The target is a DUF3795 domain-containing protein from Eubacteriales, possibly just one domain of it: MIMPDAIPPELLAPCGMNCQVCYRHLTPRRACLGCRGGASNKPPHCRDCALKACAAERGVAFCAACSRFPCKSMAALEKTYQKRWGISLAETGRRAAAGEAEALLAGQRRRWLCTCGGVISLHDGVCSECGRPVD

The starting design is a 73-residue minibinder: QSMYEFFRDVLRRDFSRRFDEFLPALRVMRENEDNEYAQLYYRQLRNGLLNDEDKEDFAEFLLVFRRPRRHHR

In silico complex, binder last:
């Protein structure tokens, strides 16, 4: 997948995940449309994601806008993303909830851009267009 | 039976020809039993809620976990 000129803000999930760099969004077949993009082509763990469901029920665009943030479920996911992939969903979500999504996504666009112009997959650690591994 | 042992048994049964492919992912899962997505799959599999296509998505999720972690100090 070629990196868009600007990452759509609707690809920012309620938990702070940038769906533009998600392995399920970048797949060539049955691509997920992002956490806000309906149920089609979602793996079971995304269809039944408790954080997504809770944010919708509470009427918040991001978990970071919830008065109980970070809840136990958010803390567990944050631990995984920091440990496995070296990013903070909580910080991303806080910046998005504070109205900083445009600057945040501009920074993430630069971070996940391959030299070939493709999108680097956060989860796979390779460019989704050319397959080049990240250092 | 732990979540790791349950996942191992499911993979040995339903993905027997590919079982060795999952060994690195199973080791990572053993160290990450509090992972919220893994716990969700555990409940779904135990309750018989996943069809064959869903089980392929579960296997793909586990293979994502076999990747070396990237850390900034």
């Amino acid at each position: 997948m070629i990196m868009p000129d600007a990452i759509p803000p609707e690809l920012l999930a309620p938990c702070g995940m940038n769906c533009q760099v998600c392995y399920r969004h970048l797949t060539p077949r049955r691509a997920c449309l992002g956490c806000r993009g309906g149920a089609s082509n979602k793996p079971p763990h995304c269809r039944d994601c408790a954080l997504k469901a809770c944010a919708a029920e509470r009427g918040v665009a991001f978990c970071a806008a919830c008065s109980r943030f970070p809840c136990k479920s958010m803390a567990a996911l944050e631990k995984t993303y920091q440990k496995r992939w070296g990013i903070s969903l909580a910080e991303t979500g806080r910046r998005a909830a504070a109205g900083e999504a445009e600057a945040l996504l501009a920074g993430q666009r630069r971070r996940w851009l391959c030299t070939c112009g493709g999108v680097i997959s956060l989860h796979d650690g390779v460019c989704s267009e050319c397959g080049r591994p990240v250092d | 039976q732990s979540m790791y042992e349950f996942f191992r048994d499911v993979l040995r049964r339903d993905f027997s020809r590919r079982f060795d492919e999952f060994l690195p992912a199973l080791r990572v899962m053993r160290e990450n039993e509090d992972n919220e997505y893994a716990q969700l799959y555990y409940r779904q599999l135990r309750n018989g809620l996943l069809n064959d296509e869903d089980k392929e998505d579960f296997a793909e999720f586990l293979l994502v976990f076999r990747r070396p972690r990237r850390h900034h100090r």

The site centres on target Pro44 and His45, with Asp48 nearby. It also includes a basic patch (Arg24, Arg30 and Arg47) and a helix bearing Leu77, Tyr81, Lys83, Arg84 and Trp85. The binder meets this surface mainly with its third and fourth helices and its C-terminal tail. All the structures and effects described here are computed predictions, assessed at the interface, and none is measured. Each mutant is compared with the baseline, the best design so far.

The change p.Leu40Val shortens a residue in binder helix 3 that rests against target His45 and Asp48. Its predicted effect on binding is neutral, and the starting design remains the baseline. Valine keeps the contact with His45 but no longer reaches Asp48, which suggests that leucine gains little from touching the aspartate.

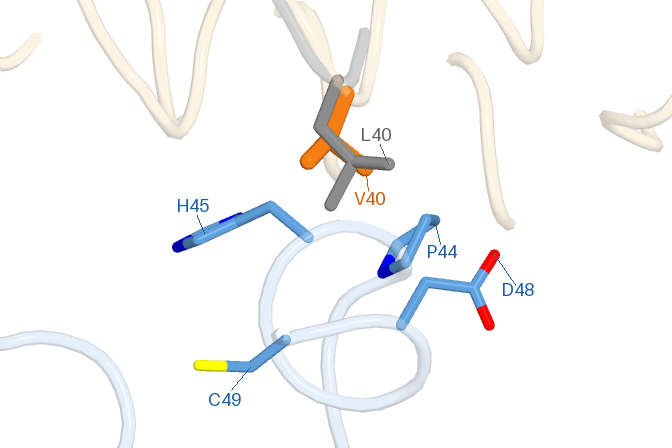
The p.Leu40Val site, with the old side chain in gray, the new one in orange and target Pro44, His45, Asp48 and Cys49 in blue. These views use one predicted model apiece and draw its polar contacts as dashes; a bond that most other predictions lack is treated as absent in the text.

In binder helix 4, p.Glu53Lys reverses the charge of a residue that forms a salt bridge with target Arg30. Introducing it greatly decreases predicted affinity. No reliable bound arrangement emerges, plausibly because an attraction to the arginine has become a repulsion.

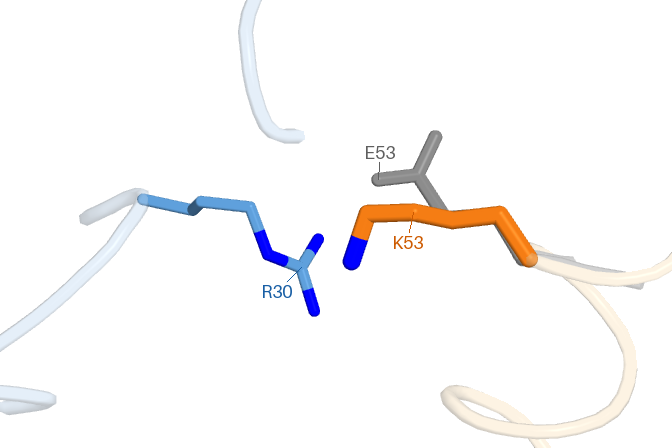
The p.Glu53Lys mutant laid onto the baseline pose, beside target Arg30.

Binder Gln44 lies against target Pro44 and hydrogen-bonds to its backbone and to target Asp48. In the model, p.Gln44Leu appears to leave the binder much worse at binding, and its placement becomes uncertain. Leucine has similar bulk, but its side chain can make neither hydrogen bond, which probably accounts for the loss.

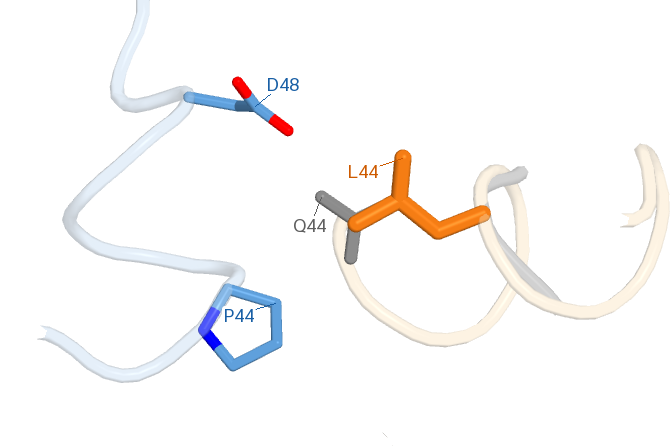
The p.Gln44Leu mutant on the baseline pose, with target Pro44 and Asp48.

With p.Phe65Glu, an acid replaces a binder residue that leans on target Arg84 and hydrogen-bonds to it through the main chain. The predicted effect is strongly negative, with no dependable model of the complex. Although glutamate could in principle pair with arginine, that apparently cannot substitute for a broad aromatic face.

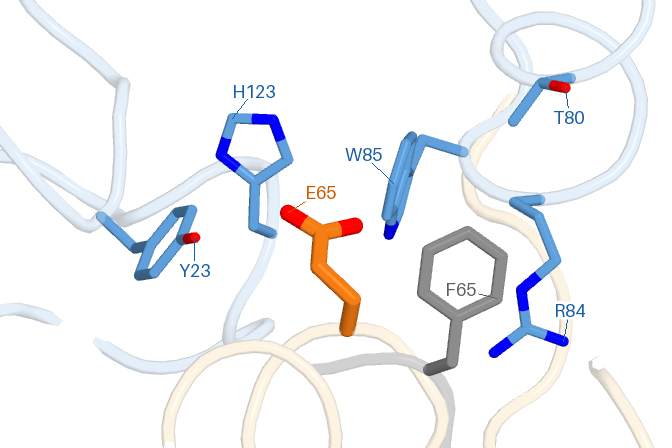
The p.Phe65Glu mutant on the baseline pose, among target Tyr23, Thr80, Arg84, Trp85 and His123.

Over in binder helix 1, p.Arg8Tyr alters a residue with no persistent target contact. It leaves predicted affinity essentially unchanged and is not kept. The tyrosine finds no partner either, as expected for a position away from the interface.

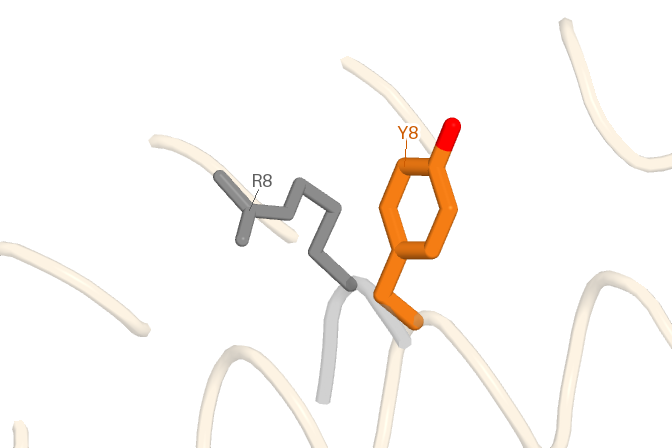
The p.Arg8Tyr site, with no target residue near enough to draw.

The change p.Tyr41Phe removes the hydroxyl from a binder residue that covers target Pro44 and His45 and hydrogen-bonds to the histidine. The modelled binder appears far worse at binding and cannot be placed with confidence. Since the ring is retained, the hydroxyl and its hydrogen bond are the likely missing ingredients.

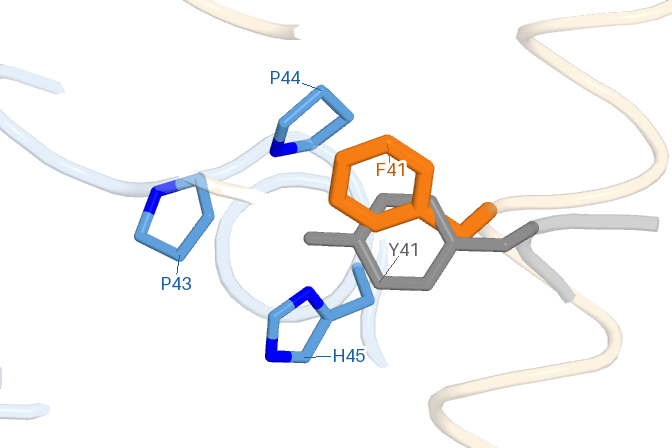
The p.Tyr41Phe site, with target Pro43, Pro44 and His45.

Back at the binder phenylalanine that lies on target Arg84, p.Phe65Gln puts in an uncharged polar side chain. The computed effect on binding is strongly negative, and the complex is poorly defined. Glutamine and glutamate fare alike, so loss of the ring is a better explanation than charge.

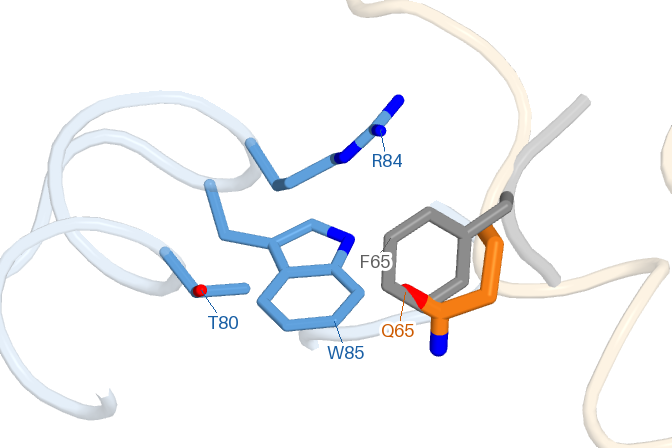
The p.Phe65Gln site, with target Thr80, Arg84 and Trp85.

Binder Glu60 touches target Tyr23 and forms a salt bridge with target Arg24. Introducing p.Glu60Val decreases predicted affinity, though less severely than the changes at position 65. The mutant has no trustworthy pose. Valine cannot form the salt bridge, and its branched side chain is less suited to a helix, so either could contribute.

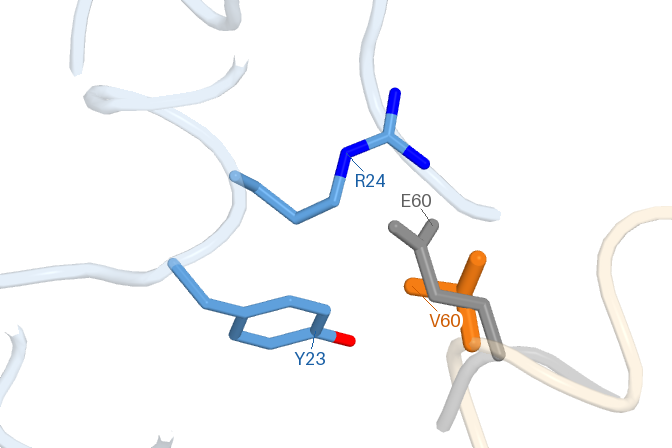
The p.Glu60Val mutant on the baseline pose, with target Tyr23 and Arg24.

A turn away, p.Asp57Tyr replaces a binder aspartate that pairs with target Arg24 and Arg30 while fitting against Pro43 and Pro44. In the model, this leaves the binder much worse at binding, without a settled position on the target. Tyrosine removes the charge and may also be too large for the space beside the prolines.

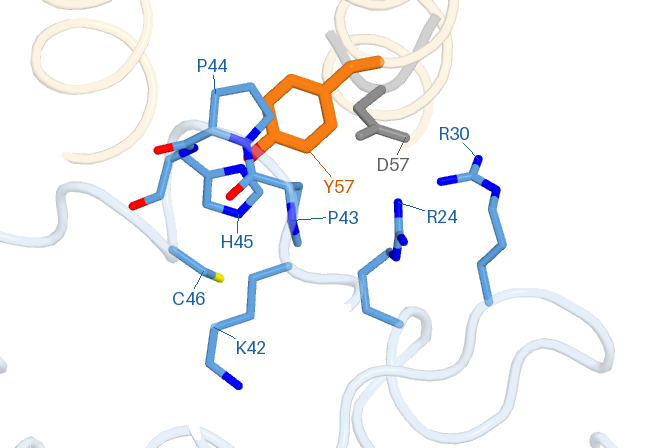
The p.Asp57Tyr mutant on the baseline pose, with target residues including Arg24, Arg30, Pro43 and Pro44.

The change p.Glu53Leu makes another binder partner of target Arg30 hydrophobic. Its predicted effect is strongly negative, and no convincing complex results. Because neutral leucine is costly just as lysine is, repulsion alone cannot explain this position, and the acid itself seems to matter in this baseline.

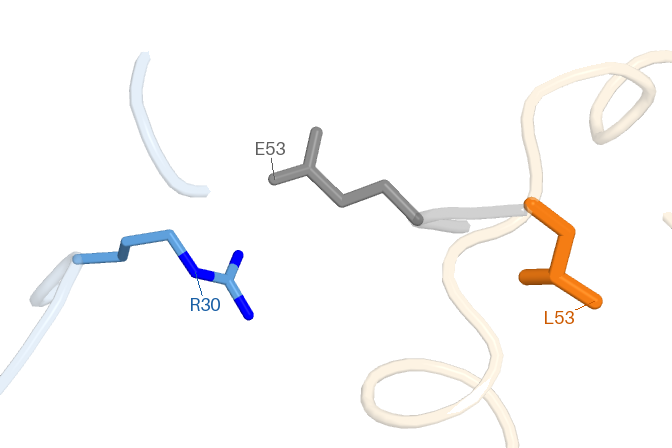
The p.Glu53Leu mutant on the baseline pose, beside target Arg30.

Near the start of binder helix 3, p.Glu36Ile replaces a glutamate that touches target Ser73 but forms no salt bridge to the target. Introducing it increases predicted affinity, and this mutant becomes the baseline. Isoleucine keeps the Ser73 contact and adds one with target Leu51, suggesting that this edge of the site suits a nonpolar side chain.

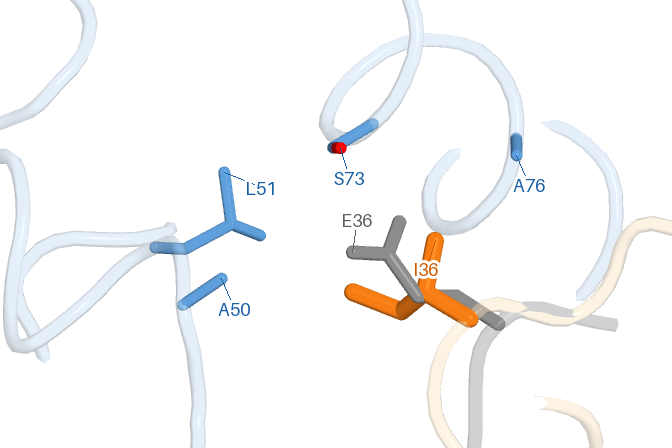
The p.Glu36Ile site, with target Ala50, Leu51, Ser73 and Ala76.

In the binder's tail, p.His71Arg alters a residue that has no lasting target contact in the new baseline. The modelled binder appears no better or worse at binding, so the change is not carried forward. Arginine also stays unengaged, and an added contact between binder Phe65 and target Trp85 brings no evident benefit.

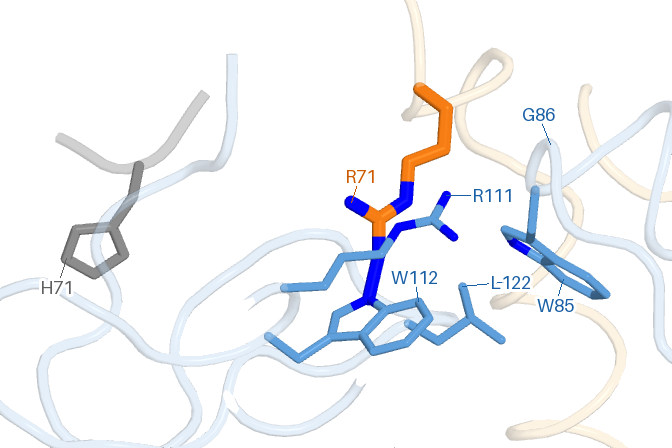
The p.His71Arg site with the baseline laid onto the new pose, near target Trp85, Gly86, Arg111, Trp112 and Leu122.

Also in the tail, p.Arg67Gly strips the side chain from a binder residue that only grazes target Arg84 in this baseline. The predicted effect is strongly negative, and the binding mode becomes unclear. So slight a contact does not explain the result, although glycine might loosen the chain just beyond helix 4.

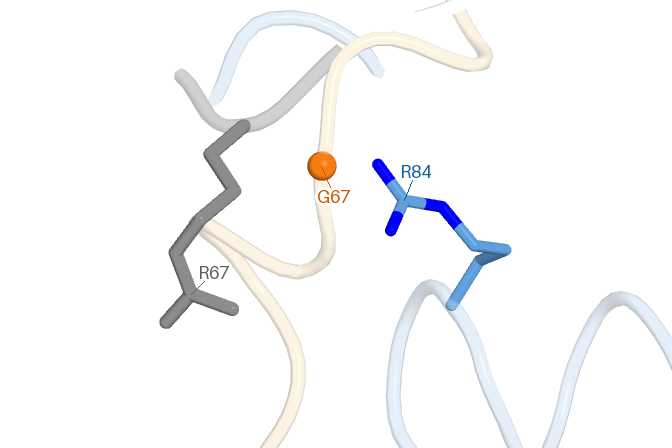
The p.Arg67Gly mutant on the baseline pose, beside target Arg84.

At the binder's C-terminus, p.Arg73Thr swaps a residue with no regular partner on the target. It leaves predicted affinity about the same, and the baseline stands. Threonine is likewise free of the target, while binder Phe65 again picks up target Trp85 to no apparent advantage.

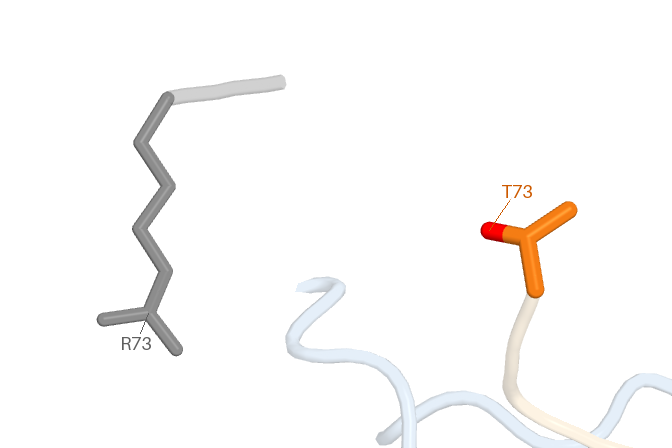
The p.Arg73Thr site with the baseline laid onto the new pose and no target residue near enough to draw.

The change p.Leu40Tyr puts an aromatic residue in place of the binder leucine that meets target His45 and Asp48. In the model, the binder appears far better at binding, and this mutant, which retains Ile36, becomes the baseline. Tyrosine keeps both contacts, extends to target Pro44, and hydrogen-bonds to the Pro44 backbone and to Asp48. A ring with a polar tip probably helps by reaching groups that neither leucine nor valine can bond to.

The surrounding interface adjusts too, and may share in the gain. Target Lys83 acquires a hydrogen bond with the backbone of binder Glu31 and a salt bridge with binder Asp34, and binder Ile36 meets target Ala76. Meanwhile binder Gln44 gives up its hydrogen bond to target Asp48, and binder Val64 loses contact with target Trp85.

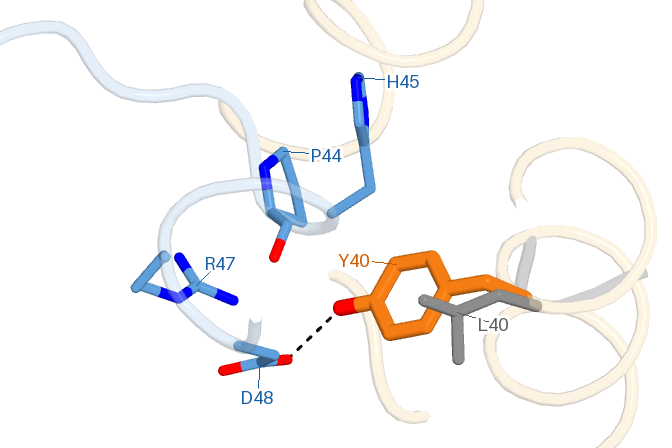
The p.Leu40Tyr site with the baseline laid onto the new pose, showing target Pro44, His45, Arg47 and Asp48.

With p.Phe61Tyr, a hydroxyl is added to a binder ring that sits against target His45. The predicted effect is negative, so phenylalanine stays. Tyrosine still touches His45 but gains no hydrogen bond to the target. Elsewhere, binder Glu31 and Asp34 lose their bonds to target Lys83, binder Ile36 shifts from target Ala76 to Leu51 and Ser73, and binder Asn35 hydrogen-bonds to target Thr80. An unsatisfied hydroxyl may be nudging the binder into a less favorable position.

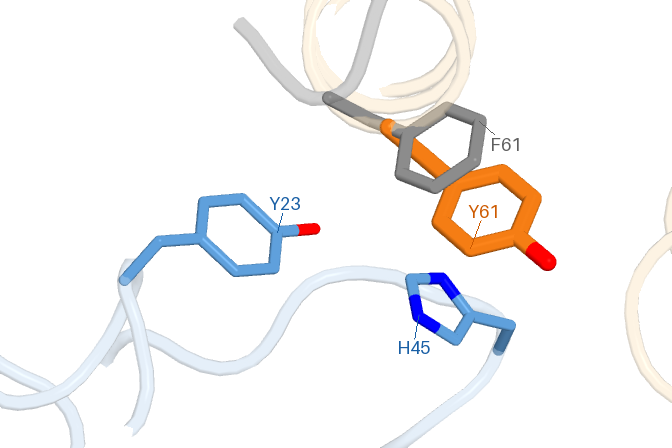
The p.Phe61Tyr site, with target Tyr23 and His45.

Binder Tyr37 nestles among target His45, Leu77, Tyr81 and Trp85 and hydrogen-bonds to Tyr81. Introducing p.Tyr37Arg sharply decreases predicted affinity and leaves no well-supported pose. A flexible, charged side chain is probably a poor replacement for a ring in this largely aromatic and nonpolar pocket.

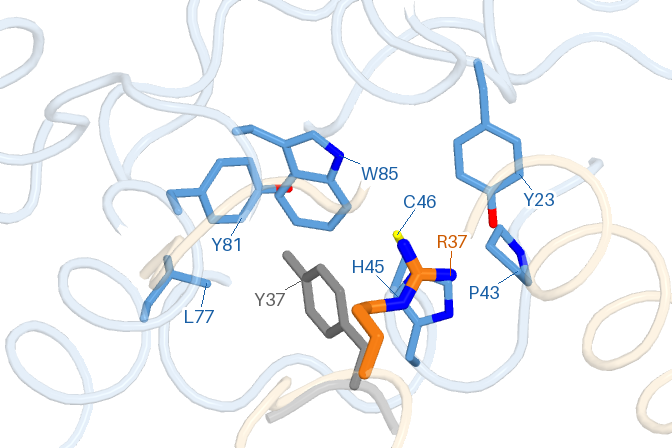
The p.Tyr37Arg mutant on the baseline pose, with target residues including His45, Leu77, Tyr81 and Trp85.

The best design of the series carries p.Glu36Ile and p.Leu40Tyr, has a confidently modelled interface, and is predicted to bind far better than the start: QSMYEFFRDVLRRDFSRRFDEFLPALRVMRENEDNIYAQYYYRQLRNGLLNDEDKEDFAEFLLVFRRPRRHHR

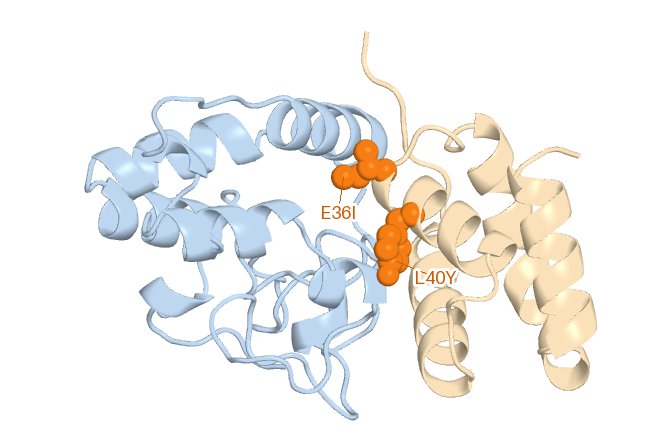
The whole final complex, with the target in pale blue, the binder in pale orange and the changed side chains, Ile36 and Tyr40, as orange spheres.

Taken together, the predictions favor a binder that surrounds target Pro44 and His45 with aromatic rings. Tyrosine suits binder positions 37, 40 and 41, where each has a hydrogen-bond partner, whereas phenylalanine is preferred at 61, where a hydroxyl finds none on the target. Around this core, they favor a nonpolar side chain at binder position 36 and the ring of binder Phe65 against target Arg84.

They also favor acids along helix 4, facing the basic patch. In the final model, binder Asp57 and Glu60 pair with target Arg24, and the untested binder Asp54 pairs with target Arg47. Binder Glu53 and Gln44 look worth keeping, although they are tested only in the starting design and neither features in the final interface. Binder Arg67, which ends up against target Val126 and Pro133, is much preferred to glycine, while positions 8, 71 and 73 tolerate the changes tried. The things to avoid, on these predictions, are removing or reversing the interface acids, trading contact rings for flexible polar side chains, deleting groups that hydrogen-bond near target Pro44 and His45, and adding a hydroxyl there that has no partner.